User: The target is an aspartyl/asparaginyl/proline hydroxylase domain-containing protein from Clupeocephala: MHQSHLGRILTAAPCLLQGQAVFPLYSAGVCVAGNCRSCPCTYRTLLSLRTFISSNSLGSAGFWLLGPGATLGSSYGPTNTRLRCHLGLQTPPSCELVVGGEPQCWSEGHCLLVDDSFLHTVSHKGPSDAGPRVIFSVDLWHPNVAAAERQALDFMFSPDC

My starting design is this 63-residue minibinder: LPPVLRLDEDDPRLSAEERELARQMKGPEREFKSDLAEVLAAKGNTEGMSPYQRFLVLAAANQ

Modelled complex:
């Protein structure tokens, strides 16, 4: 299988990331215009998602990179009104997501739909010469949140402009 | 819904909405990778750092 251009960039040098790095297209309901312009194909897809929370501070979307040796959590997310969709872009071995006691791992080209209102932990236990785990994350309305509730949440969590 | 759900397009237990989401995200995977690769390449064009190293330094400073 031919390694992608991204894979070649990320494995060309040792990963120095200690923790997580985020390249946001939306941050807490606000479009990061420069980053969206830098990612036009991604931005177009993002806008096509009908349940994307683009209108209030509960919703973000972007690329998340996790360095080898990093652990995030345990923690609870801020709300039970969203699901986080994680698309695997680079998924080295020894990476794990545990949500509500259920372990999962990412895989390239596949999504995990994560309810982060449960206690969750993320880890990259790969060796120091492993590449980062890379995902695209987008926040979507939980299917149990009806249209009227979405409107109320938009008012309550309006983003700062 | 379980706390975490793997969206396998062929899984008969998925709802129509979940299958649609899987299609919408899987189709453009190559384009997502290409966009990020170009971001990383552009940011490493200066000062002797690789694109990856420069991006990581900037990201760490924002933690």
């Amino acid at each position: 299988m031919h390694q992608s251009h991204l894979g070649r960039i990320l494995t060309a040098a040792p990963c120095l990331l200690q923790g997580q790095a985020v390249f946001p297209l939306y941050s807490a309901g606000v479009c990061v215009a420069g980053n969206c312009r830098s990612c036009p194909c991604t931005y177009r897809t993002l806008l096509s998602l009908r349940t994307f929370i683009s209108s209030n501070s509960l919703g973000s979307a972007g690329f998340w990179l996790l360095g080898p040796g990093a652990t995030l959590g345990s923690s609870y997310g801020p709300t039970n009104t969203r699901l986080r969709c994680h698309l695997g872009l680079q998924t080295p071995p020894s990476c794990e997501l545990v949500v509500g006691g259920e372990p999962q791992c990412w895989s390239e080209g596949h999504c995990l739909l994560v309810d982060d209102s449960f206690l969750h932990t993320v880890s990259h236990k790969g060796p120091s010469d492993a590449g980062p785990r890379v995902i695209f994350s987008v926040d979507l309305w939980h299917p149990n949140v009806a249209a009227a509730e979405r409107q109320a949440l938009d008012f309550m969590f309006s983003p700062d402009c | 819904l379980p706390p975490v759900l793997r969206l396998d397009e062929d899984d008969p237990r998925l709802s129509a909405e979940e299958r649609e989401l899987a299609r919408q995200m899987k189709g453009p995977e190559r384009e997502f990778k290409s966009d990020l690769a170009e971001v990383l390449a552009a940011k490493g064009n200066t000062e002797g750092m690789s694109p990856y190293q420069r991006f990581l330094v900037l990201a760490a400073a924002n933690q």

How does it sit?

Reply: All structures and binding outcomes here are computed estimates, and none has been measured. A short binder strand pairs with the target's Cys111–Leu113 strand, preceded by binder Pro3 against target Val99 and Phe118. The first helix lays Met25 and Phe32 on a hydrophobic surface around target Leu87, while the second reaches target Phe23 and Leu65.

User: Binder Leu21 touches target Leu140, and Leu36 touches target Leu6 and Phe63. What does p.Leu21Val+p.Leu36Tyr do to the strength of the complex?

Reply: It weakens it greatly in the prediction. Val21 keeps its contact, while Tyr36 trades target Leu6 for Leu65 and Val134. The bulky ring may fit poorly, but the two mutations cannot be separated.

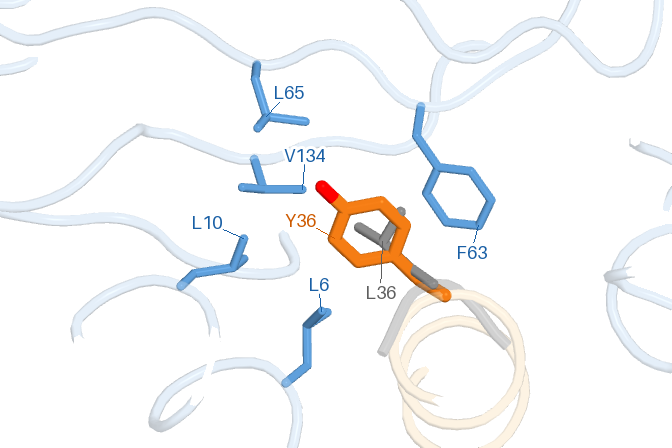
The p.Leu36Tyr site near target Leu6, Phe63, Leu65 and Val134, with the old side chain gray, the new one orange and target residues blue. Here and below, any dashes link polar atoms that lie close in one sampled model; the text counts only contacts that most of the models share.

User: Binder Glu29 sits by target Gly109 and the like-charged Glu108, and Leu40 touches target Ile9 and Leu10. Does p.Glu29Gln+p.Leu40Phe bind more firmly than the starting design?

Reply: No, just as firmly, as modelled. Gln29 removes the repulsion and still hydrogen-bonds to target Gly109, while Phe40 meets target Leu6 and Leu10. Relieving the charge alone seems insufficient.

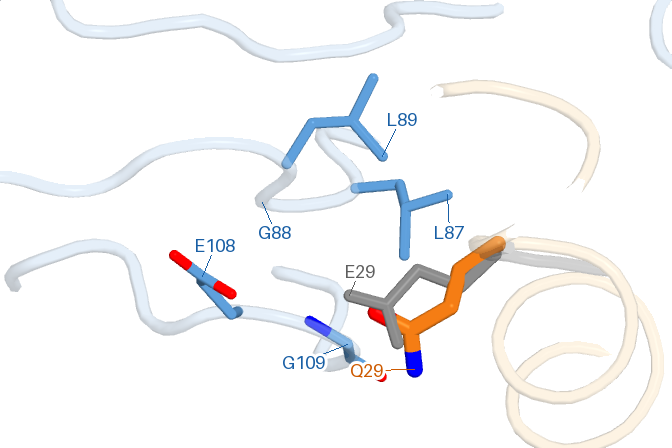
The p.Glu29Gln site beside target Glu108 and Gly109.

User: Binder Met25 nestles among target Leu49, Cys85, Leu87, Cys111 and Val138. What's the verdict on p.Met25Gln+p.Leu40Thr?

Reply: Very unfavourable, with much weaker predicted binding. Gln25 leaves that pocket for target His110 and the Cys111 backbone, and Thr40 only grazes target Ile9. Lost hydrophobic packing is the likely cost.

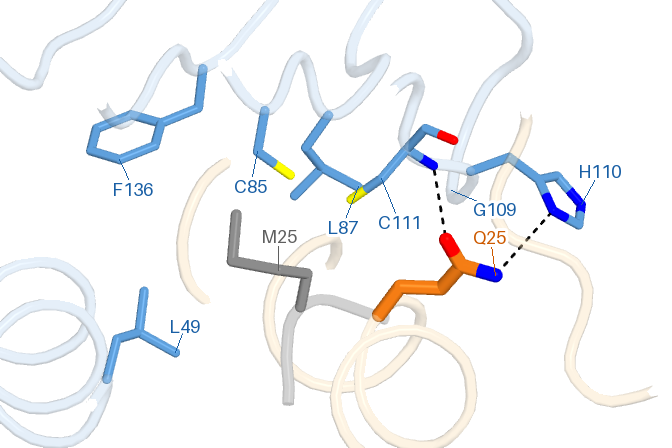
The p.Met25Gln site with target Leu49, Leu87, His110 and Cys111.

User: Binder Val4 touches target Val99, Gln104 and Leu112, and Phe32 covers target Thr42, Thr45, Leu87, Leu89 and Phe136. Following p.Val4Ser+p.Phe32Leu, how does binding compare?

Reply: It is predicted to be comparable, so the starting design remains the current lead. Ser4 hydrogen-bonds to target Gln104, and Leu32 retains target Thr42 and Phe136. A smaller hydrophobe apparently suffices at 32.

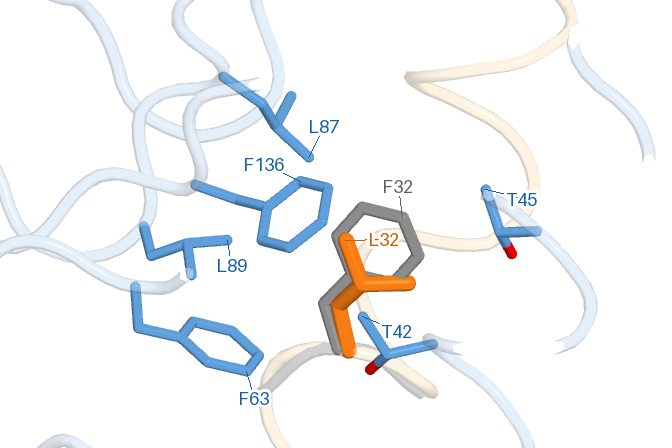
The p.Phe32Leu site with target Thr42, Leu87 and Phe136.

User: I only have budget for improvements. Does p.Leu1Met+p.Glu29Tyr qualify? Binder Leu1 touches target Pro143, and Glu29 still faces target Glu108.

Reply: It qualifies: predicted binding rises, making this the current lead. Met1 reaches target Leu83 and Leu113, and Tyr29 lies against target Leu87, Leu89, Glu108 and Gly109. The ring plausibly adds packing that glutamine lacked, though Met1 may contribute.

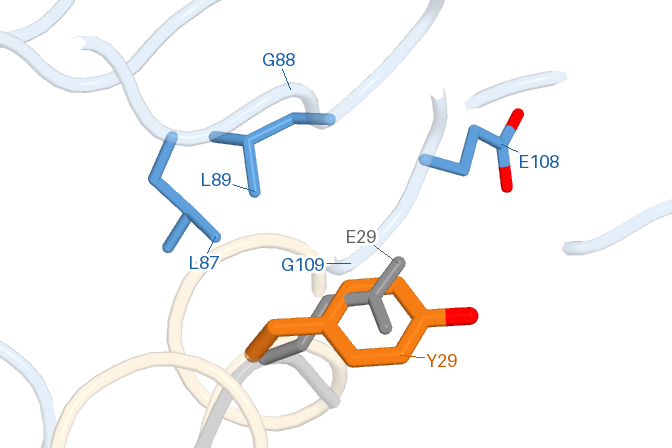
The p.Glu29Tyr site with target Leu87, Leu89, Glu108 and Gly109.

User: Binder Met1 has those two leucine contacts, and Glu31 touches target Cys41. Does p.Met1Pro+p.Glu31Arg hold on as well as the current lead?

Reply: Yes, just as well in the model. Arg31 keeps the cysteine contact, while Pro1 has no lasting partner. That hints that Tyr29 mattered more than Met1 in the previous round.

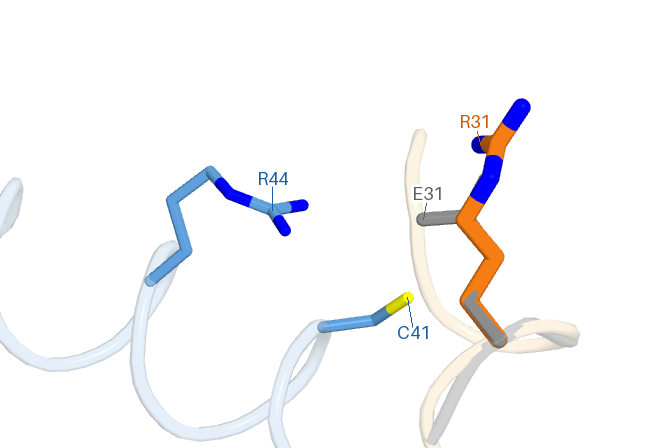
The p.Glu31Arg site beside target Cys41 and Arg44.

User: Binder Pro28 touches target Thr45, and Val57 has no steady contact. What does p.Pro28Val+p.Val57Ala do to the complex?

Reply: It is predicted to strengthen it, and both mutations join the current lead. Val28 contacts target Thr42, Thr45, Leu87 and Phe136, while Ala57 stays uninvolved. The binder shifts, moving Phe32 off those threonines and letting Tyr29 hydrogen-bond to target Glu108. Valine probably fills the pocket better, and removing proline may also suit the helix.

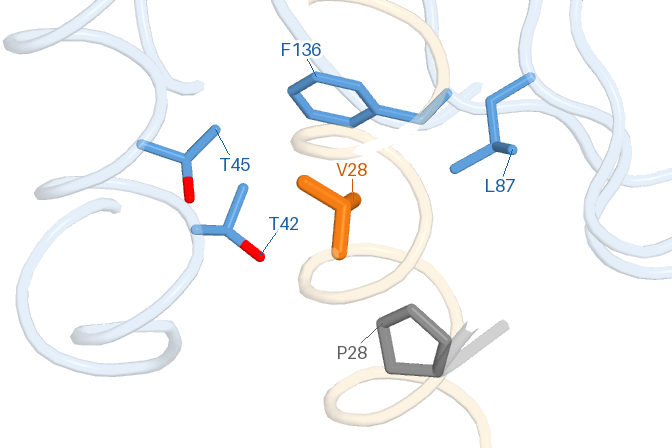
The p.Pro28Val site with target Thr42, Thr45, Leu87 and Phe136, the old binder overlaid on the new pose.

User: Binder Glu18 has no steady partner, and Ala61 just brushes target Leu16, Gly131 and Pro132. Does p.Glu18Ile+p.Ala61Ser leave the target more firmly bound?

Reply: No, far less firmly, by prediction. Ile18 skims target Leu113 and Leu140, and Ser61 makes no lasting contact. The binder moves, and its Val28 loses target Thr42, but these contacts do not explain so large a drop.

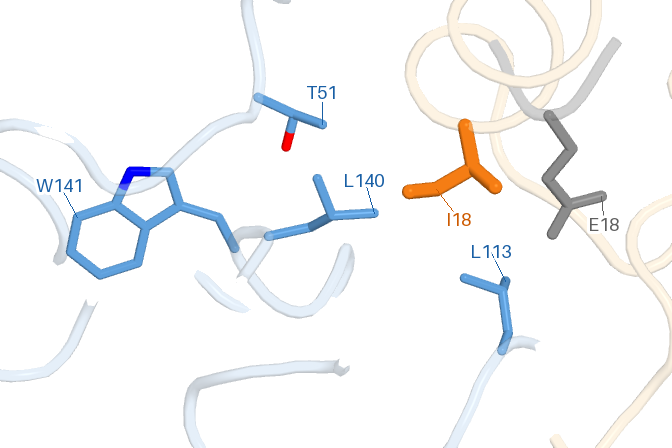
The p.Glu18Ile site near target Leu113 and Leu140.

User: Binder Leu5 and Ala59 make backbone hydrogen bonds to target Leu113 and Gln90, respectively. What's the verdict on p.Leu5Phe+p.Ala59Val?

Reply: Neutral, with predicted binding unchanged. Phe5 keeps its bond and leans on target Leu113, while Val59 exchanges its bond for contact with target Leu65 and Val134. Gains and losses may cancel.

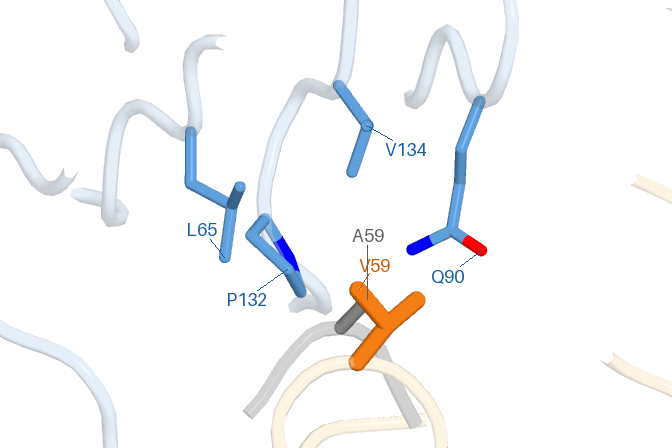
The p.Ala59Val site with target Leu65, Gln90 and Val134.

User: Binder Pro3 rests on target Val99, Gly100, Glu102 and Phe118, bonding to the Asp115 backbone. Phe32 now touches target Phe63, Leu89 and Val134. How does p.Pro3Val+p.Phe32Asp compare with the current lead?

Reply: It is predicted to bind much worse. Val3 loses target Gly100 and Glu102. Asp32 hydrogen-bonds to target Thr42 but puts a charge against target Phe63 and Leu89. That is probably costly, though Val3 may share the blame.

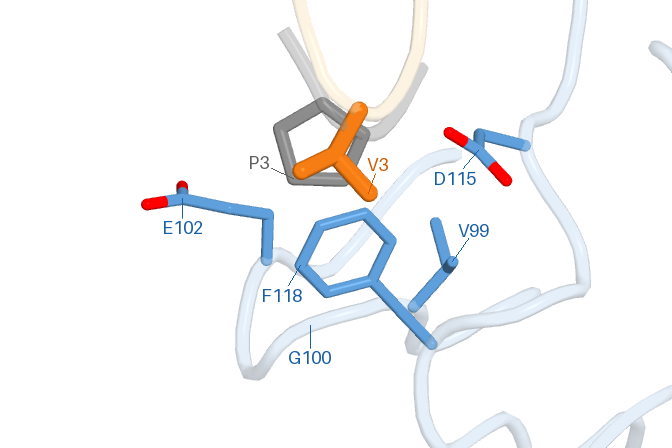
The p.Pro3Val site with target Val99, Gly100, Glu102 and Phe118.

User: Binder Leu21 touches target Cys85 and Leu140, and Val28 occupies its pocket. Does p.Leu21Ile+p.Val28Ile earn a place in my budget?

Reply: It doesn't, as computed binding is flat. Ile21 keeps only target Leu140, and Ile28 retains all of valine's partners. The pocket seems to accept either branched hydrophobe.

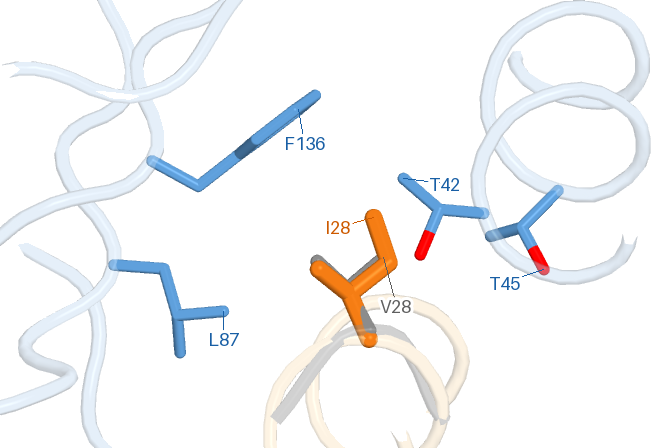
The p.Val28Ile site with target Thr42, Thr45, Leu87 and Phe136.

User: Binder Leu5 pairs with the target strand, and Leu36 now only grazes target Gln90. Does p.Leu5Glu+p.Leu36Lys hold on as well?

Reply: Yes, equally well in the prediction. Glu5 preserves the bond to target Leu113, and Lys36 hydrogen-bonds to target Gln90. Position 5 appears to work through its backbone, which would explain its tolerance.

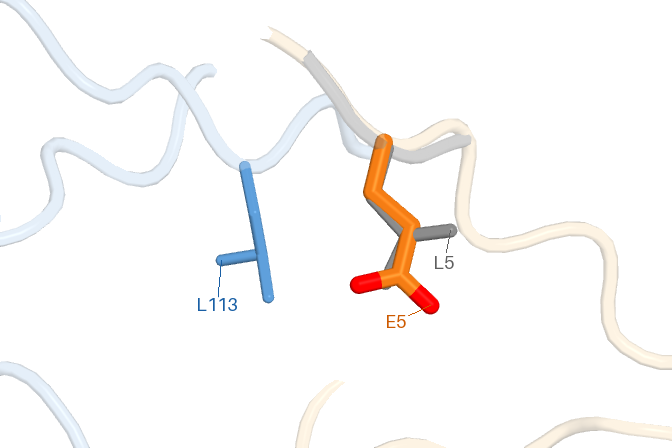
The p.Leu5Glu site beside target Leu113.

User: Binder Lys33 forms a salt bridge with target Glu108 and bonds to the target's Leu89 backbone. Leu58 lightly touches target Ala21, Leu65 and Pro132. What does p.Lys33Gln+p.Leu58Val do?

Reply: It weakens the modelled complex. Gln33 loses both interactions, while Val58 remains peripheral, near target Thr11, Ala12 and Leu65. Losing lysine's charge pairing is the likelier cause.

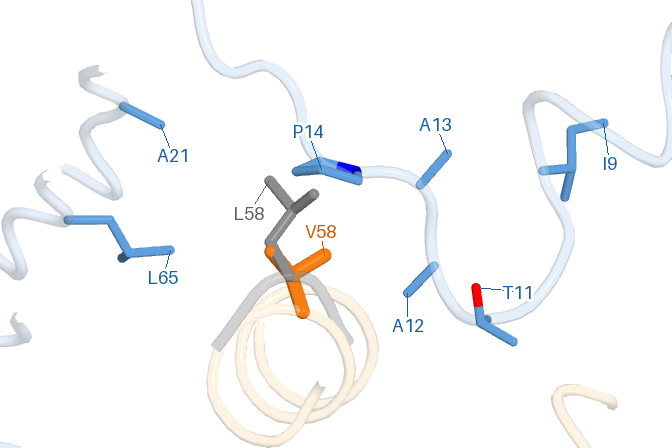
The p.Leu58Val site near target Thr11, Ala12 and Leu65.

User: Binder Pro3 sits against target Val99 and Phe118, and Tyr29 spans target Leu87, Leu89, Glu108 and Gly109. Does p.Pro3Gly+p.Tyr29His bind more firmly?

Reply: No, much less firmly, as computed. Gly3 keeps only its backbone bond, His29 loses target Leu89 and Glu108, and the binder shifts. Both smaller residues surrender packing, so either could be responsible.

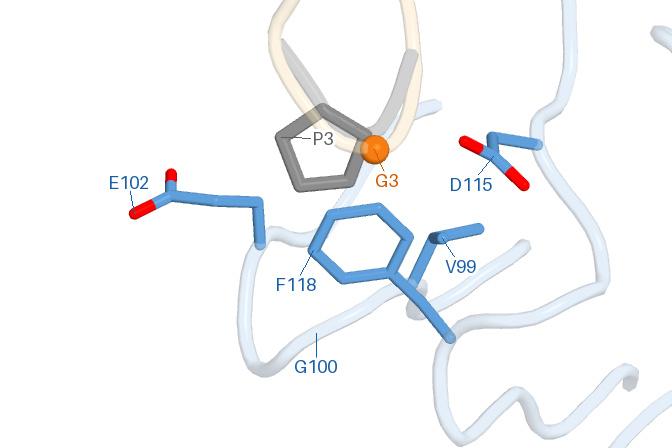
The p.Pro3Gly site with target Val99, Asp115 and Phe118.

User: Binder Glu31 now touches target Cys39 and hydrogen-bonds to Cys41 and Thr42, while Pro51 brushes target Phe23. What's the verdict on p.Glu31Phe+p.Pro51Met?

Reply: Neutral in the prediction. Phe31 keeps only a contact with target Cys41, and Met51 reaches target Ala13 and Pro14. Glutamate's hydrogen bonds seem dispensable, unless the new packing compensates.

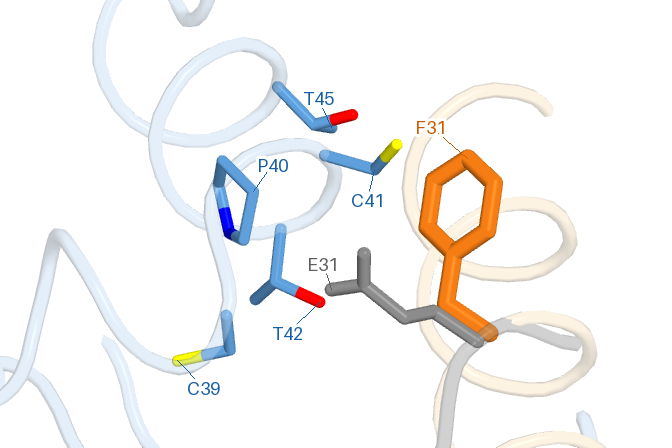
The p.Glu31Phe site with target Cys39, Cys41 and Thr42.

User: Binder Pro3 borders target Glu102 and Asp115, and Val28 reaches target Leu87 and Phe136. Following p.Pro3Asp+p.Val28Asn, how does binding compare with the current lead?

Reply: It is predicted to be worse. Asp3 keeps target Val99, Phe118 and the backbone bond, but brings negative charge near acidic residues. Asn28 retains only target Thr45, and the binder shifts. Both sites probably prefer nonpolar side chains.

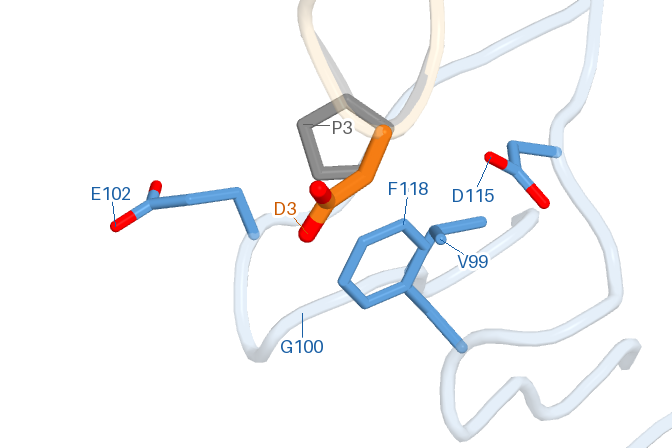
The p.Pro3Asp site with target Val99, Glu102, Asp115 and Phe118.

User: Which design comes out best, and what does this target want?

Reply: The best carries p.Leu1Met+p.Pro28Val+p.Glu29Tyr+p.Val57Ala: MPPVLRLDEDDPRLSAEERELARQMKGVYREFKSDLAEVLAAKGNTEGMSPYQRFLALAAANQ

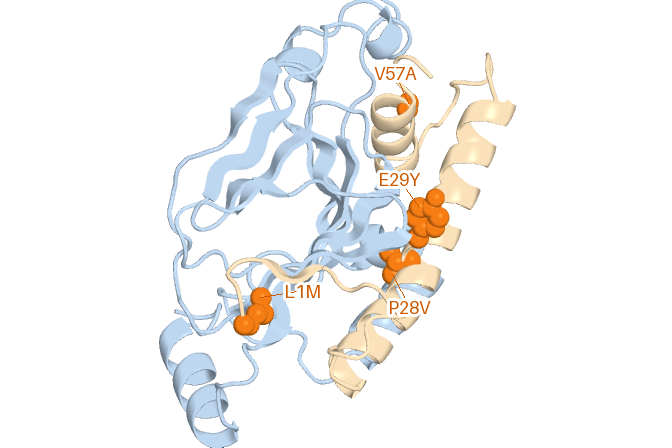
The final complex, with the target pale blue, the binder pale orange and side chains differing from the start as orange spheres.

Its modelled interface is confident, and its predicted binding is far better than the starting design's. Because mutations came in pairs, individual roles remain inferences.

The predictions favour a hydrophobic binder face over target Leu87, Leu89 and Phe136: methionine at 25, valine or isoleucine at 28, tyrosine at 29 and phenylalanine at 32, where leucine also served in the earlier pose. They also favour binder Lys33 opposite target Glu108, Pro3 against target Val99 and Phe118, and intact backbone pairing with target Cys111 and Leu113. Binder positions 1, 5 and 31 look permissive. The changes to avoid are polar or charged residues at 25, 28 and 32, a smaller ring at 29, and loss of Pro3 or the positive charge at 33.